The target was phosphopantetheine adenylyltransferase from a Chloroflexota bacterium.

Target sequence: MHALVPGTFDPVTNGHLGLISRAARMFDRLTVGVYEGSDQPTLFSAAERLELMTAALKDHANVSACLYDGTTVGFARQIGAGVLVRGIRVPTDFDYELSLAHMNEALDDSIDTICLISSLSDAFISSSLIREVALLGQDVSTWVPANVAKALADKISNRR

Starting minibinder sequence: RTIKEQIEILRKAKEKFPGDIAEILDLLIVLLEHYKKKGNEFLYSSEAYRFSDAQVDFLEEFLQ

Modelled complex:
Amino acid sequence: MHALVPGTFDPVTNGHLGLISRAARMFDRLTVGVYEGSDQPTLFSAAERLELMTAALKDHANVSACLYDGTTVGFARQIGAGVLVRGIRVPTDFDYELSLAHMNEALDDSIDTICLISSLSDAFISSSLIREVALLGQDVSTWVPANVAKALADKISNRR
Amino acid sequence: RTIKEQIEILRKAKEKFPGDIAEILDLLIVLLEHYKKKGNEFLYSSEAYRFSDAQVDFLEEFLQ
Repeated sequence: MHALVPGTFDPVTNGHLGLISRAARMFDRLTVGVYEGSDQPTLFSAAERLELMTAALKDHANVSACLYDGTTVGFARQIGAGVLVRGIRVPTDFDYELSLAHMNEALDDSIDTICLISSLSDAFISSSLIREVALLGQDVSTWVPANVAKALADKISNRR
Repeated sequence: RTIKEQIEILRKAKEKFPGDIAEILDLLIVLLEHYKKKGNEFLYSSEAYRFSDAQVDFLEEFLQ
């Protein structure tokens, strides 16, 4: 079974990698889809987000990352993934993911969505929290891969 | 709920969670203190603020 883990990953965090590691044990093949959508401001470019993700995944033999645009279910069909994998950290995530799963089913009813419940320690990690506190000068190295911590520091240095 | 009320709940939650969880709750508090100091309603629409608000909702329920 081939599954897709879609997201923006701006940047990838240890919370994302926890989800990805668990999904990698459940499926024969896992693709991490890094959305390259053009209209939302991101701290890292699509190419940067893919590079950071690819480096973070190097120890997972059945996991690969690639950029995609368009609909997530369209991309899942294109690569032969029958399942989307999402994460739930808090109850409000469930409301969002249920709505998203219904929208995706309306677009292509052959592709299932599953949601994994985050571990307690991962439930409080988000890319948006990490970005904002890093810009405030906080050390975030505990909650992101080493390459991501370095990339955040470099972005902050270039911004002054 | 207000930023001050969120910070209060996060501080109470830290007393329940040692180690790594308490440390990331500190990051949420740092972020919220920054927003409180700014006093700017435009910050309330931020993705990180909405994430914090969702976490505070969860923590209130958990701490009952």

All structures and effects on binding described here were predicted computationally, not measured in a laboratory.

## Variant 1

The binder mutations Ile24→Leu/Leu27→Gln/Ala48→Arg lowered predicted affinity sharply. In the starting design, Ile24 and Leu27 of helix 2 covered a largely hydrophobic target surface that included Phe124, Leu129, Val133 and Trp143, while Ala48 of helix 3 sat against target Ser128 and Glu132. The variant had no reliably modelled binding mode. Polarity at 27 or crowding at 48 may have contributed.

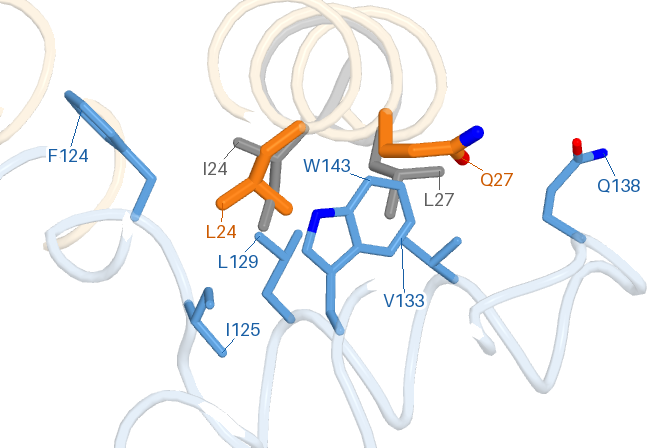
Ile24→Leu/Leu27→Gln near target Phe124, Leu129 and Trp143, with old side chains gray, new ones orange and target residues blue. In every panel, a dashed line is a polar contact in that particular model; only those that persist from model to model count as bonds in the text.

## Variant 2

With Leu25→Lys/Phe58→Trp, predicted affinity fell steeply. Leu25 had rested on target Phe124, and Phe58 on target Pro91. The model could not place the variant with confidence, but a charge beside Phe124 and a bulkier ring at Pro91 were both plausible liabilities.

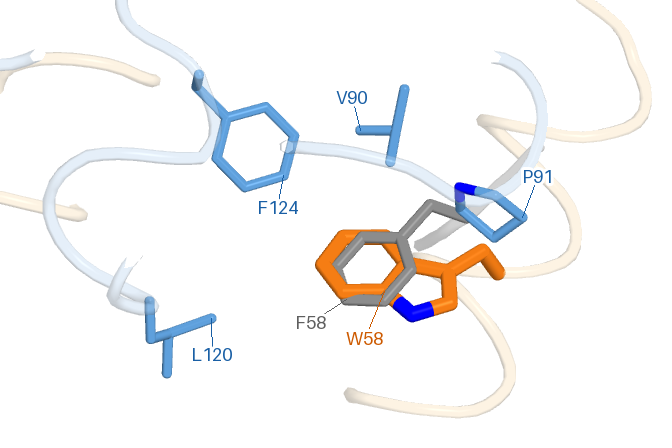
Phe58→Trp with target Val90, Pro91 and Phe124.

## Variant 3

Predicted affinity fell with Leu27→Met/Val30→Glu. Leu27 had contacted target Val133, Gln138 and Trp143, and the neighboring Val30 had also met Gln138. Replacing these compact, branched groups with a flexible chain and a carboxylate may have loosened the packing, although the new arrangement was uncertain.

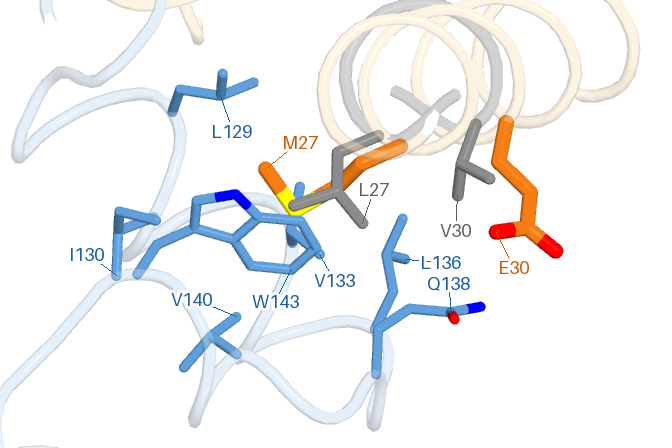
Leu27→Met/Val30→Glu with target Val133, Gln138 and Trp143.

## Variant 4

Val30→Ala/Phe58→Glu/Glu61→Gln also reduced predicted affinity, and no dependable complex emerged. Glu61 had made no persistent contact. The likelier causes were the shorter reach of Ala30 toward target Gln138 and the loss of the aromatic ring against target Pro91.

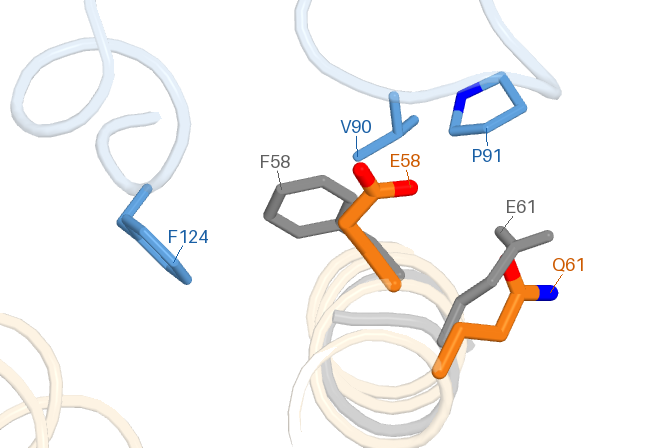
Phe58→Glu/Glu61→Gln with target Val90, Pro91 and Phe124.

## Variant 5

Glu23→Gln/Leu28→Met/Phe62→Leu raised predicted affinity and became the running best. Leu28 had touched target Leu129, whereas the longer, more flexible Met28 reached Phe124 as well. Gln23 kept its predecessor's contact with target Trp143 without the charge, and position 62 stayed off the interface. The wider hydrophobic coverage was a plausible source of the gain, though Met28 was not tested alone.

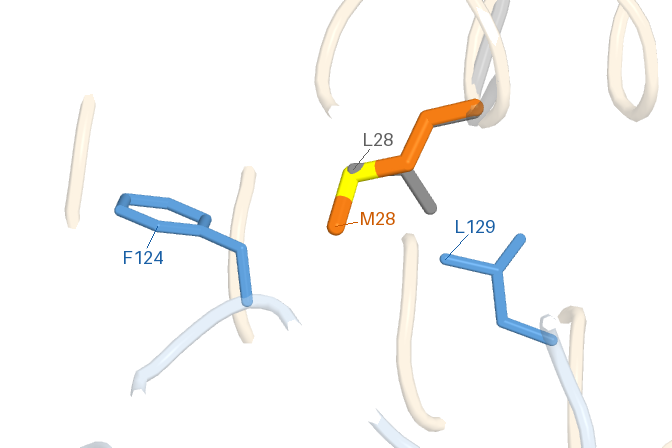
Leu28→Met with target Phe124 and Leu129.

## Variant 6

A large fall in predicted affinity followed Leu31→Gln/Tyr35→Thr/Ala48→Leu. All three original residues lay by target Glu132, Tyr35 only marginally, and Ala48 also met target Ser128. No credible pose was obtained. As in variant 1, position 48 had been enlarged, suggesting little room where helix 3 approached the target.

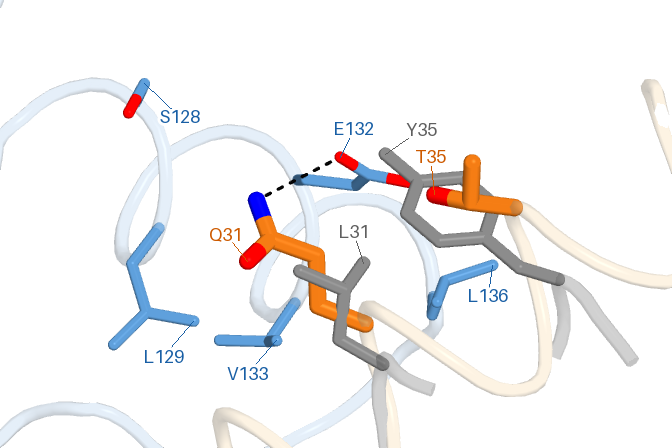
Leu31→Gln/Tyr35→Thr with target Leu129, Glu132 and Leu136.

## Variant 7

Asp20→Met/Gln23→Asn/Val30→Gly cut predicted affinity substantially and left the binding mode unresolved. Asp20 had only grazed target Ser121 and Trp143, while Gln23 lay against Trp143 and Val30 against target Gln138. The shorter Asn23 may have lost its reach. Glycine removed the side chain at 30 and could also have destabilized helix 2.

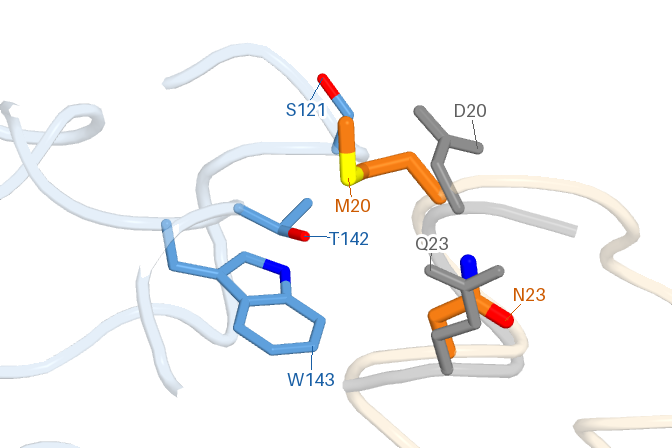
Asp20→Met/Gln23→Asn with target Ser121, Thr142 and Trp143.

## Variant 8

Predicted affinity was essentially unchanged by Asp20→Leu/Ile24→Pro, and the running best was retained. Pro24 kept target Phe124 and Ile125 but lost Leu129 and Trp143. Binder Phe17 and Ile21 also lost contact with target Leu120 and Ser121, respectively. Compensation may have come from Leu20 settling on Ser121 and binder Leu27 picking up Leu129. Proline usually disrupts helices, but may have been tolerated this near the start of helix 2.

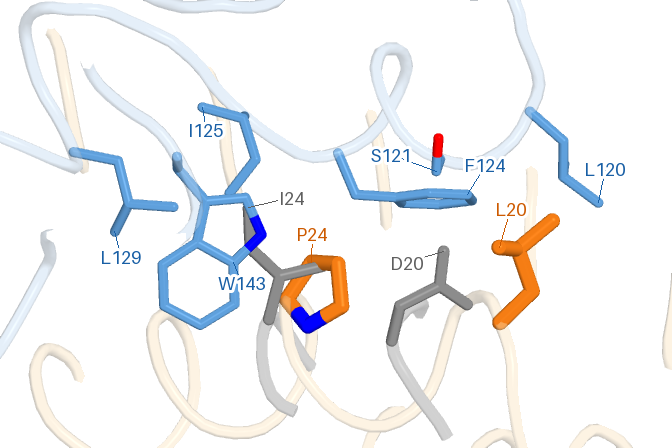
Asp20→Leu/Ile24→Pro with target Ser121, Phe124, Ile125 and Trp143.

## Variant 9

Leu25→Phe/Phe51→Tyr/Leu59→Phe lowered predicted affinity. Both new phenylalanines still met target Phe124. Tyr51, however, gave up target Phe124, Ile125 and Leu129, while gaining Val90 and a hydrogen bond to the Ala123 backbone. Binder Gln55 lost its own bond to that backbone, and binder Phe58 lost Val90. A new backbone hydrogen bond from binder Ala48 to target Glu132 apparently did not offset the lost packing.

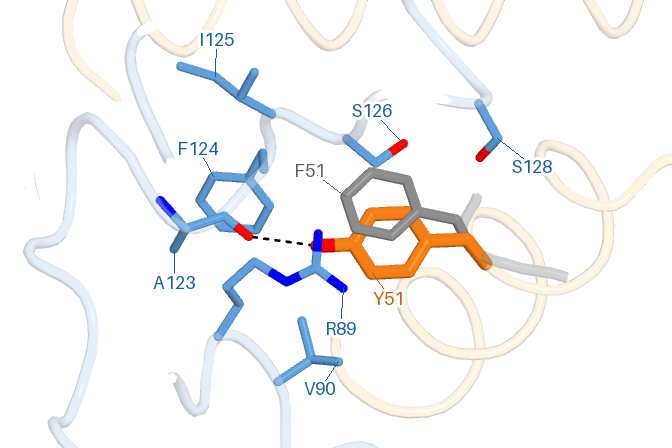
Phe51→Tyr with target Arg89, Val90, Ala123 and Phe124.

## Variant 10

Predicted affinity dropped markedly with Ile24→Phe/Phe51→Trp/Gln55→Tyr. All three original side chains had converged on target Phe124, and Gln55 had also hydrogen-bonded to the target's Ala123 backbone. Enlarging them together probably overfilled this region, although no trustworthy structure was available to confirm it.

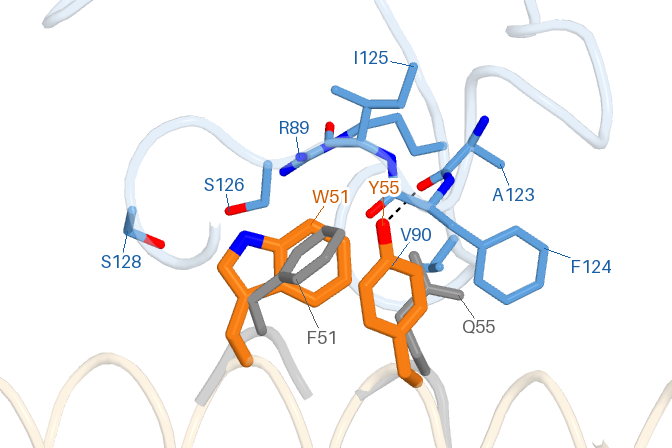
Phe51→Trp/Gln55→Tyr with target Arg89, Ala123 and Phe124.

## Variant 11

With Tyr35→Ile/Gln55→Ser, predicted affinity rose, and this variant became the running best. Ile35 lacked the tyrosine's faint contact with target Glu132. Ser55 stayed against target Phe124 but gave up Val90 and the Ala123 hydrogen bond, and binder Phe51 lost target Leu129. In exchange, binder Leu43 reached target Glu132 and binder Ala54 reached target Thr92. The smaller side chains may have let the loop and helix 3 settle closer.

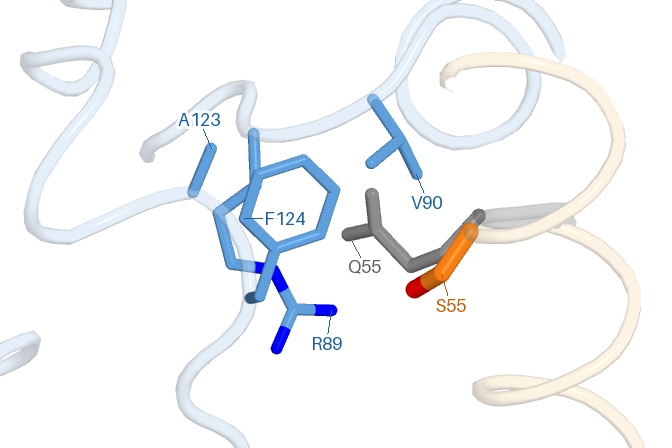
Gln55→Ser with target Val90, Ala123 and Phe124.

## Variant 12

Asp20→Glu/Asp53→Glu left predicted affinity about level and was not carried forward. Asp20 had brushed target Thr142 and Trp143, and the longer Glu20 rested on Thr142. Position 53 remained away from the target. Both mutations preserved charge outside the interface core, consistent with the lack of effect.

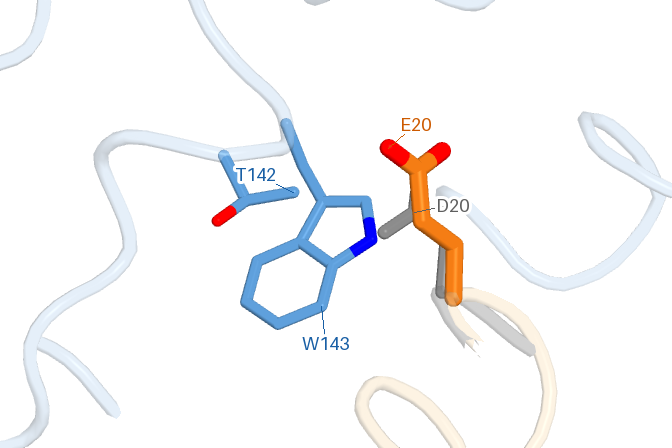
Asp20→Glu with target Thr142 and Trp143.

## Variant 13

Asp26→Ser/Phe51→His/Phe58→Tyr made no appreciable difference to predicted affinity, so the running best stood. His51 lost target Arg89 and Ile125, but retained Phe124 and Ser126, reached Leu129 and hydrogen-bonded to the Phe124 backbone. Tyr58 matched phenylalanine on target Val90, Pro91 and Phe124, and position 26 made no lasting contact. Binder Ile24 and Ala54 lost target Ile125 and Thr92, respectively. A ring no larger than phenylalanine thus appeared acceptable at 51.

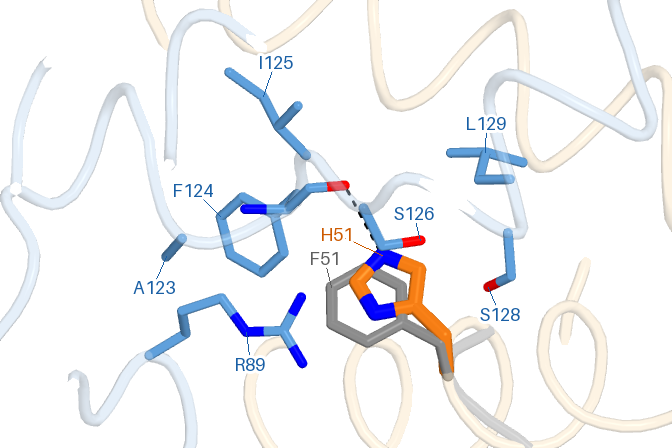
Phe51→His with target Phe124, Ser126 and Leu129.

## Variant 14

Predicted affinity fell heavily with Leu27→Ile/Ala48→Ser/Phe51→Gly. Gly51 lost all of the ring's packing on target Arg89 and Phe124 through Ser126. Ser48 hydrogen-bonded to target Glu132 but lacked alanine's backbone bond to Ser128, while Ile27 kept leucine's partners and added target Leu129. Other contacts shifted in both directions, with binder Met28 leaving target Phe124 and binder Phe58 gaining target Leu120. The cavity at 51 was the most plausible cause, though it was not isolated.

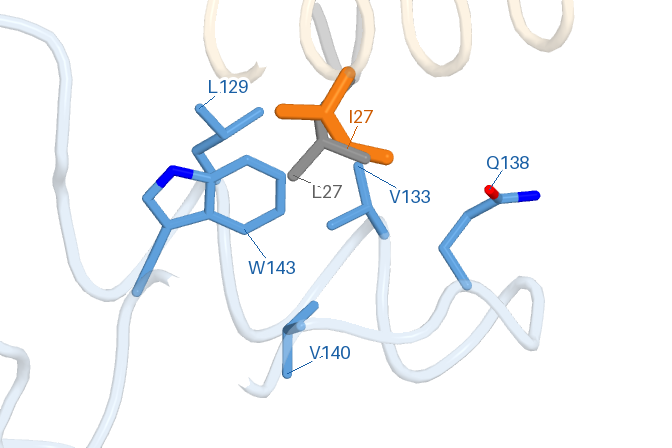
Leu27→Ile with target Leu129, Val133, Gln138 and Trp143.

## Variant 15

Lys4→Glu/Val30→Ile/Ser52→Ile increased predicted affinity and became the running best. Ser52 had made no stable contact, whereas Ile52 packed against target Leu129, which binder Leu31 no longer touched. Ile30 maintained the contact with target Gln138, and position 4, in helix 1, remained outside the interface. The added hydrophobic bulk at 52 and 30 may have improved the fit, but their contributions could not be separated.

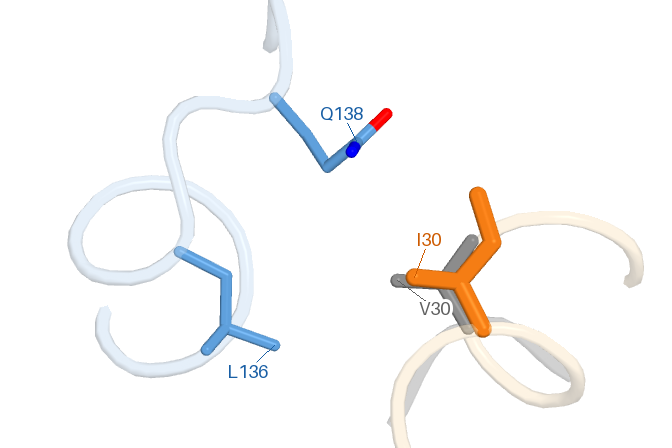
Val30→Ile with target Leu136 and Gln138.

## Variant 16

Predicted affinity held steady with Asp20→Glu/Lys37→Glu/Ser45→Glu, which was not adopted. Glu20 again rested on target Thr142, and position 37 stayed clear of the target. Glu45 lacked the backbone hydrogen bond from Ser45 to target Glu132. In the same binder loop, Phe42 lost target Leu136, Leu43 lost Glu132, and Tyr44 lost its bond to the target's Thr42 backbone. The contacts did not explain why these losses had so little effect.

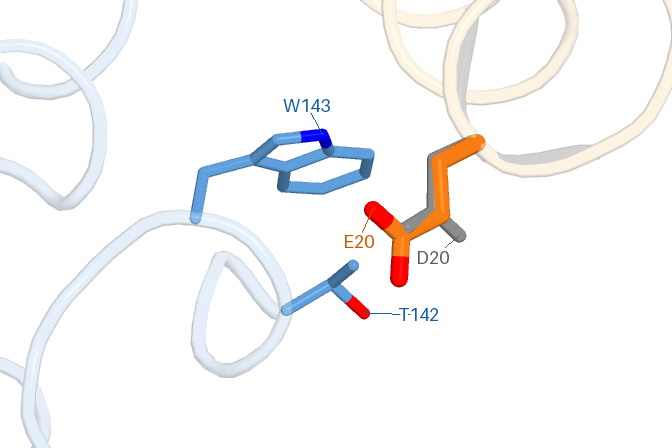
Asp20→Glu with target Thr142 and Trp143.

## Variant 17

Ser45→Glu/Phe58→Tyr/Glu61→Gln neither raised nor lowered predicted affinity appreciably, leaving the running best in place. Tyr58 preserved the packing on target Val90, Pro91 and Phe124, and Gln61 came just within reach of Pro91. The same loop contacts disappeared as in variant 16, suggesting that they contributed little.

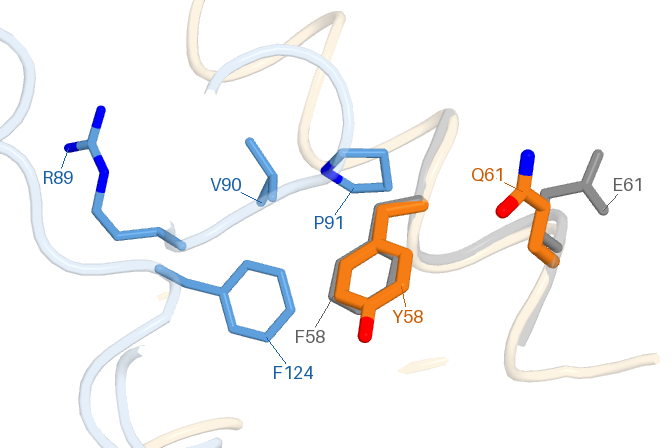
Phe58→Tyr/Glu61→Gln with target Val90, Pro91 and Phe124.

## Variant 18

Leu31→Trp/Ser55→Leu/Leu59→Val produced a large fall in predicted affinity. Trp31 extended beyond leucine's partner, target Glu132, to Val133 and Leu136. Leu55 and Val59 remained on target Phe124, which binder Phe17 now also reached. Binder residues 42 to 44 lost the same contacts as in variants 16 and 17, where predicted affinity had held, so these losses alone did not explain the fall. Excess bulk at 31 or 55 may have strained the fit.

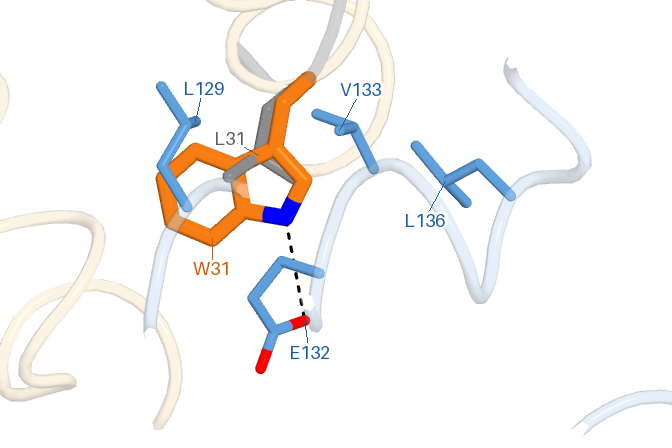
Leu31→Trp with target Glu132, Val133 and Leu136.

## Final design and target preferences

Variant 15 was the best design overall, carrying Lys4→Glu/Glu23→Gln/Leu28→Met/Val30→Ile/Tyr35→Ile/Ser52→Ile/Gln55→Ser/Phe62→Leu. Its predicted affinity was far above that of the starting design, and its interface was modelled with confidence.

Final sequence: RTIEEQIEILRKAKEKFPGDIAQILDLMIILLEHIKKKGNEFLYSSEAYRFIDASVDFLEELLQ

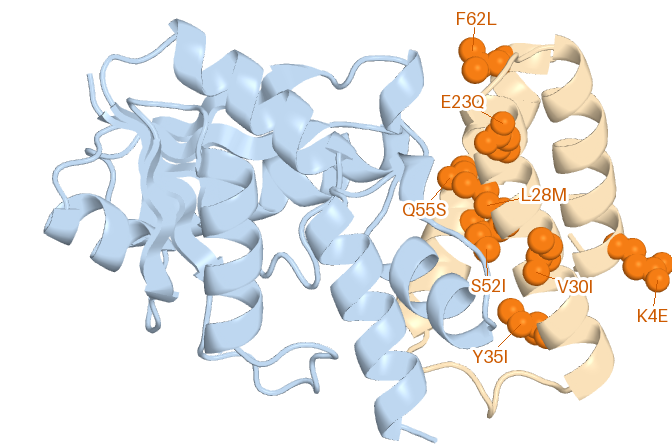
The final complex, with the target pale blue, the binder pale orange and side chains that differ from the start shown as orange spheres.

The predictions favored close hydrophobic packing around target Phe124 and Leu129, although every mutation was assessed in combination with others. Binder Ile21, Ile24, Leu25, Met28, Phe51, Ser55, Phe58 and Leu59 surrounded Phe124, while Ile24, Met28 and Ile52 covered Leu129. On one flank, Leu27 and Ile30 supplied branched aliphatic groups against target Gln138, with Leu27 also meeting Val133 and Trp143. On the other, target Val90 and Pro91 were suited by phenylalanine or tyrosine at binder position 58.

Size appeared to matter as much as chemistry. The predictions favored phenylalanine or histidine at binder position 51, leucine at 31, alanine at 48 against target Ser128 and Glu132, and a small residue such as serine at 55. Binder Glu47 formed a salt bridge with target Arg131, and binder Tyr44 hydrogen-bonded to the backbone of target Thr42 and Leu43, but neither was varied. Binder positions 20, 45 and 53 tolerated substitution.

The predictions disfavored variants that enlarged binder position 48, put large hydrophobic groups at 31 or 55, or removed or enlarged the ring at 51. They also disfavored those that shortened the side chain at 30 or placed charged or polar residues at 25, 27, 30 or 31, or a charge at 58.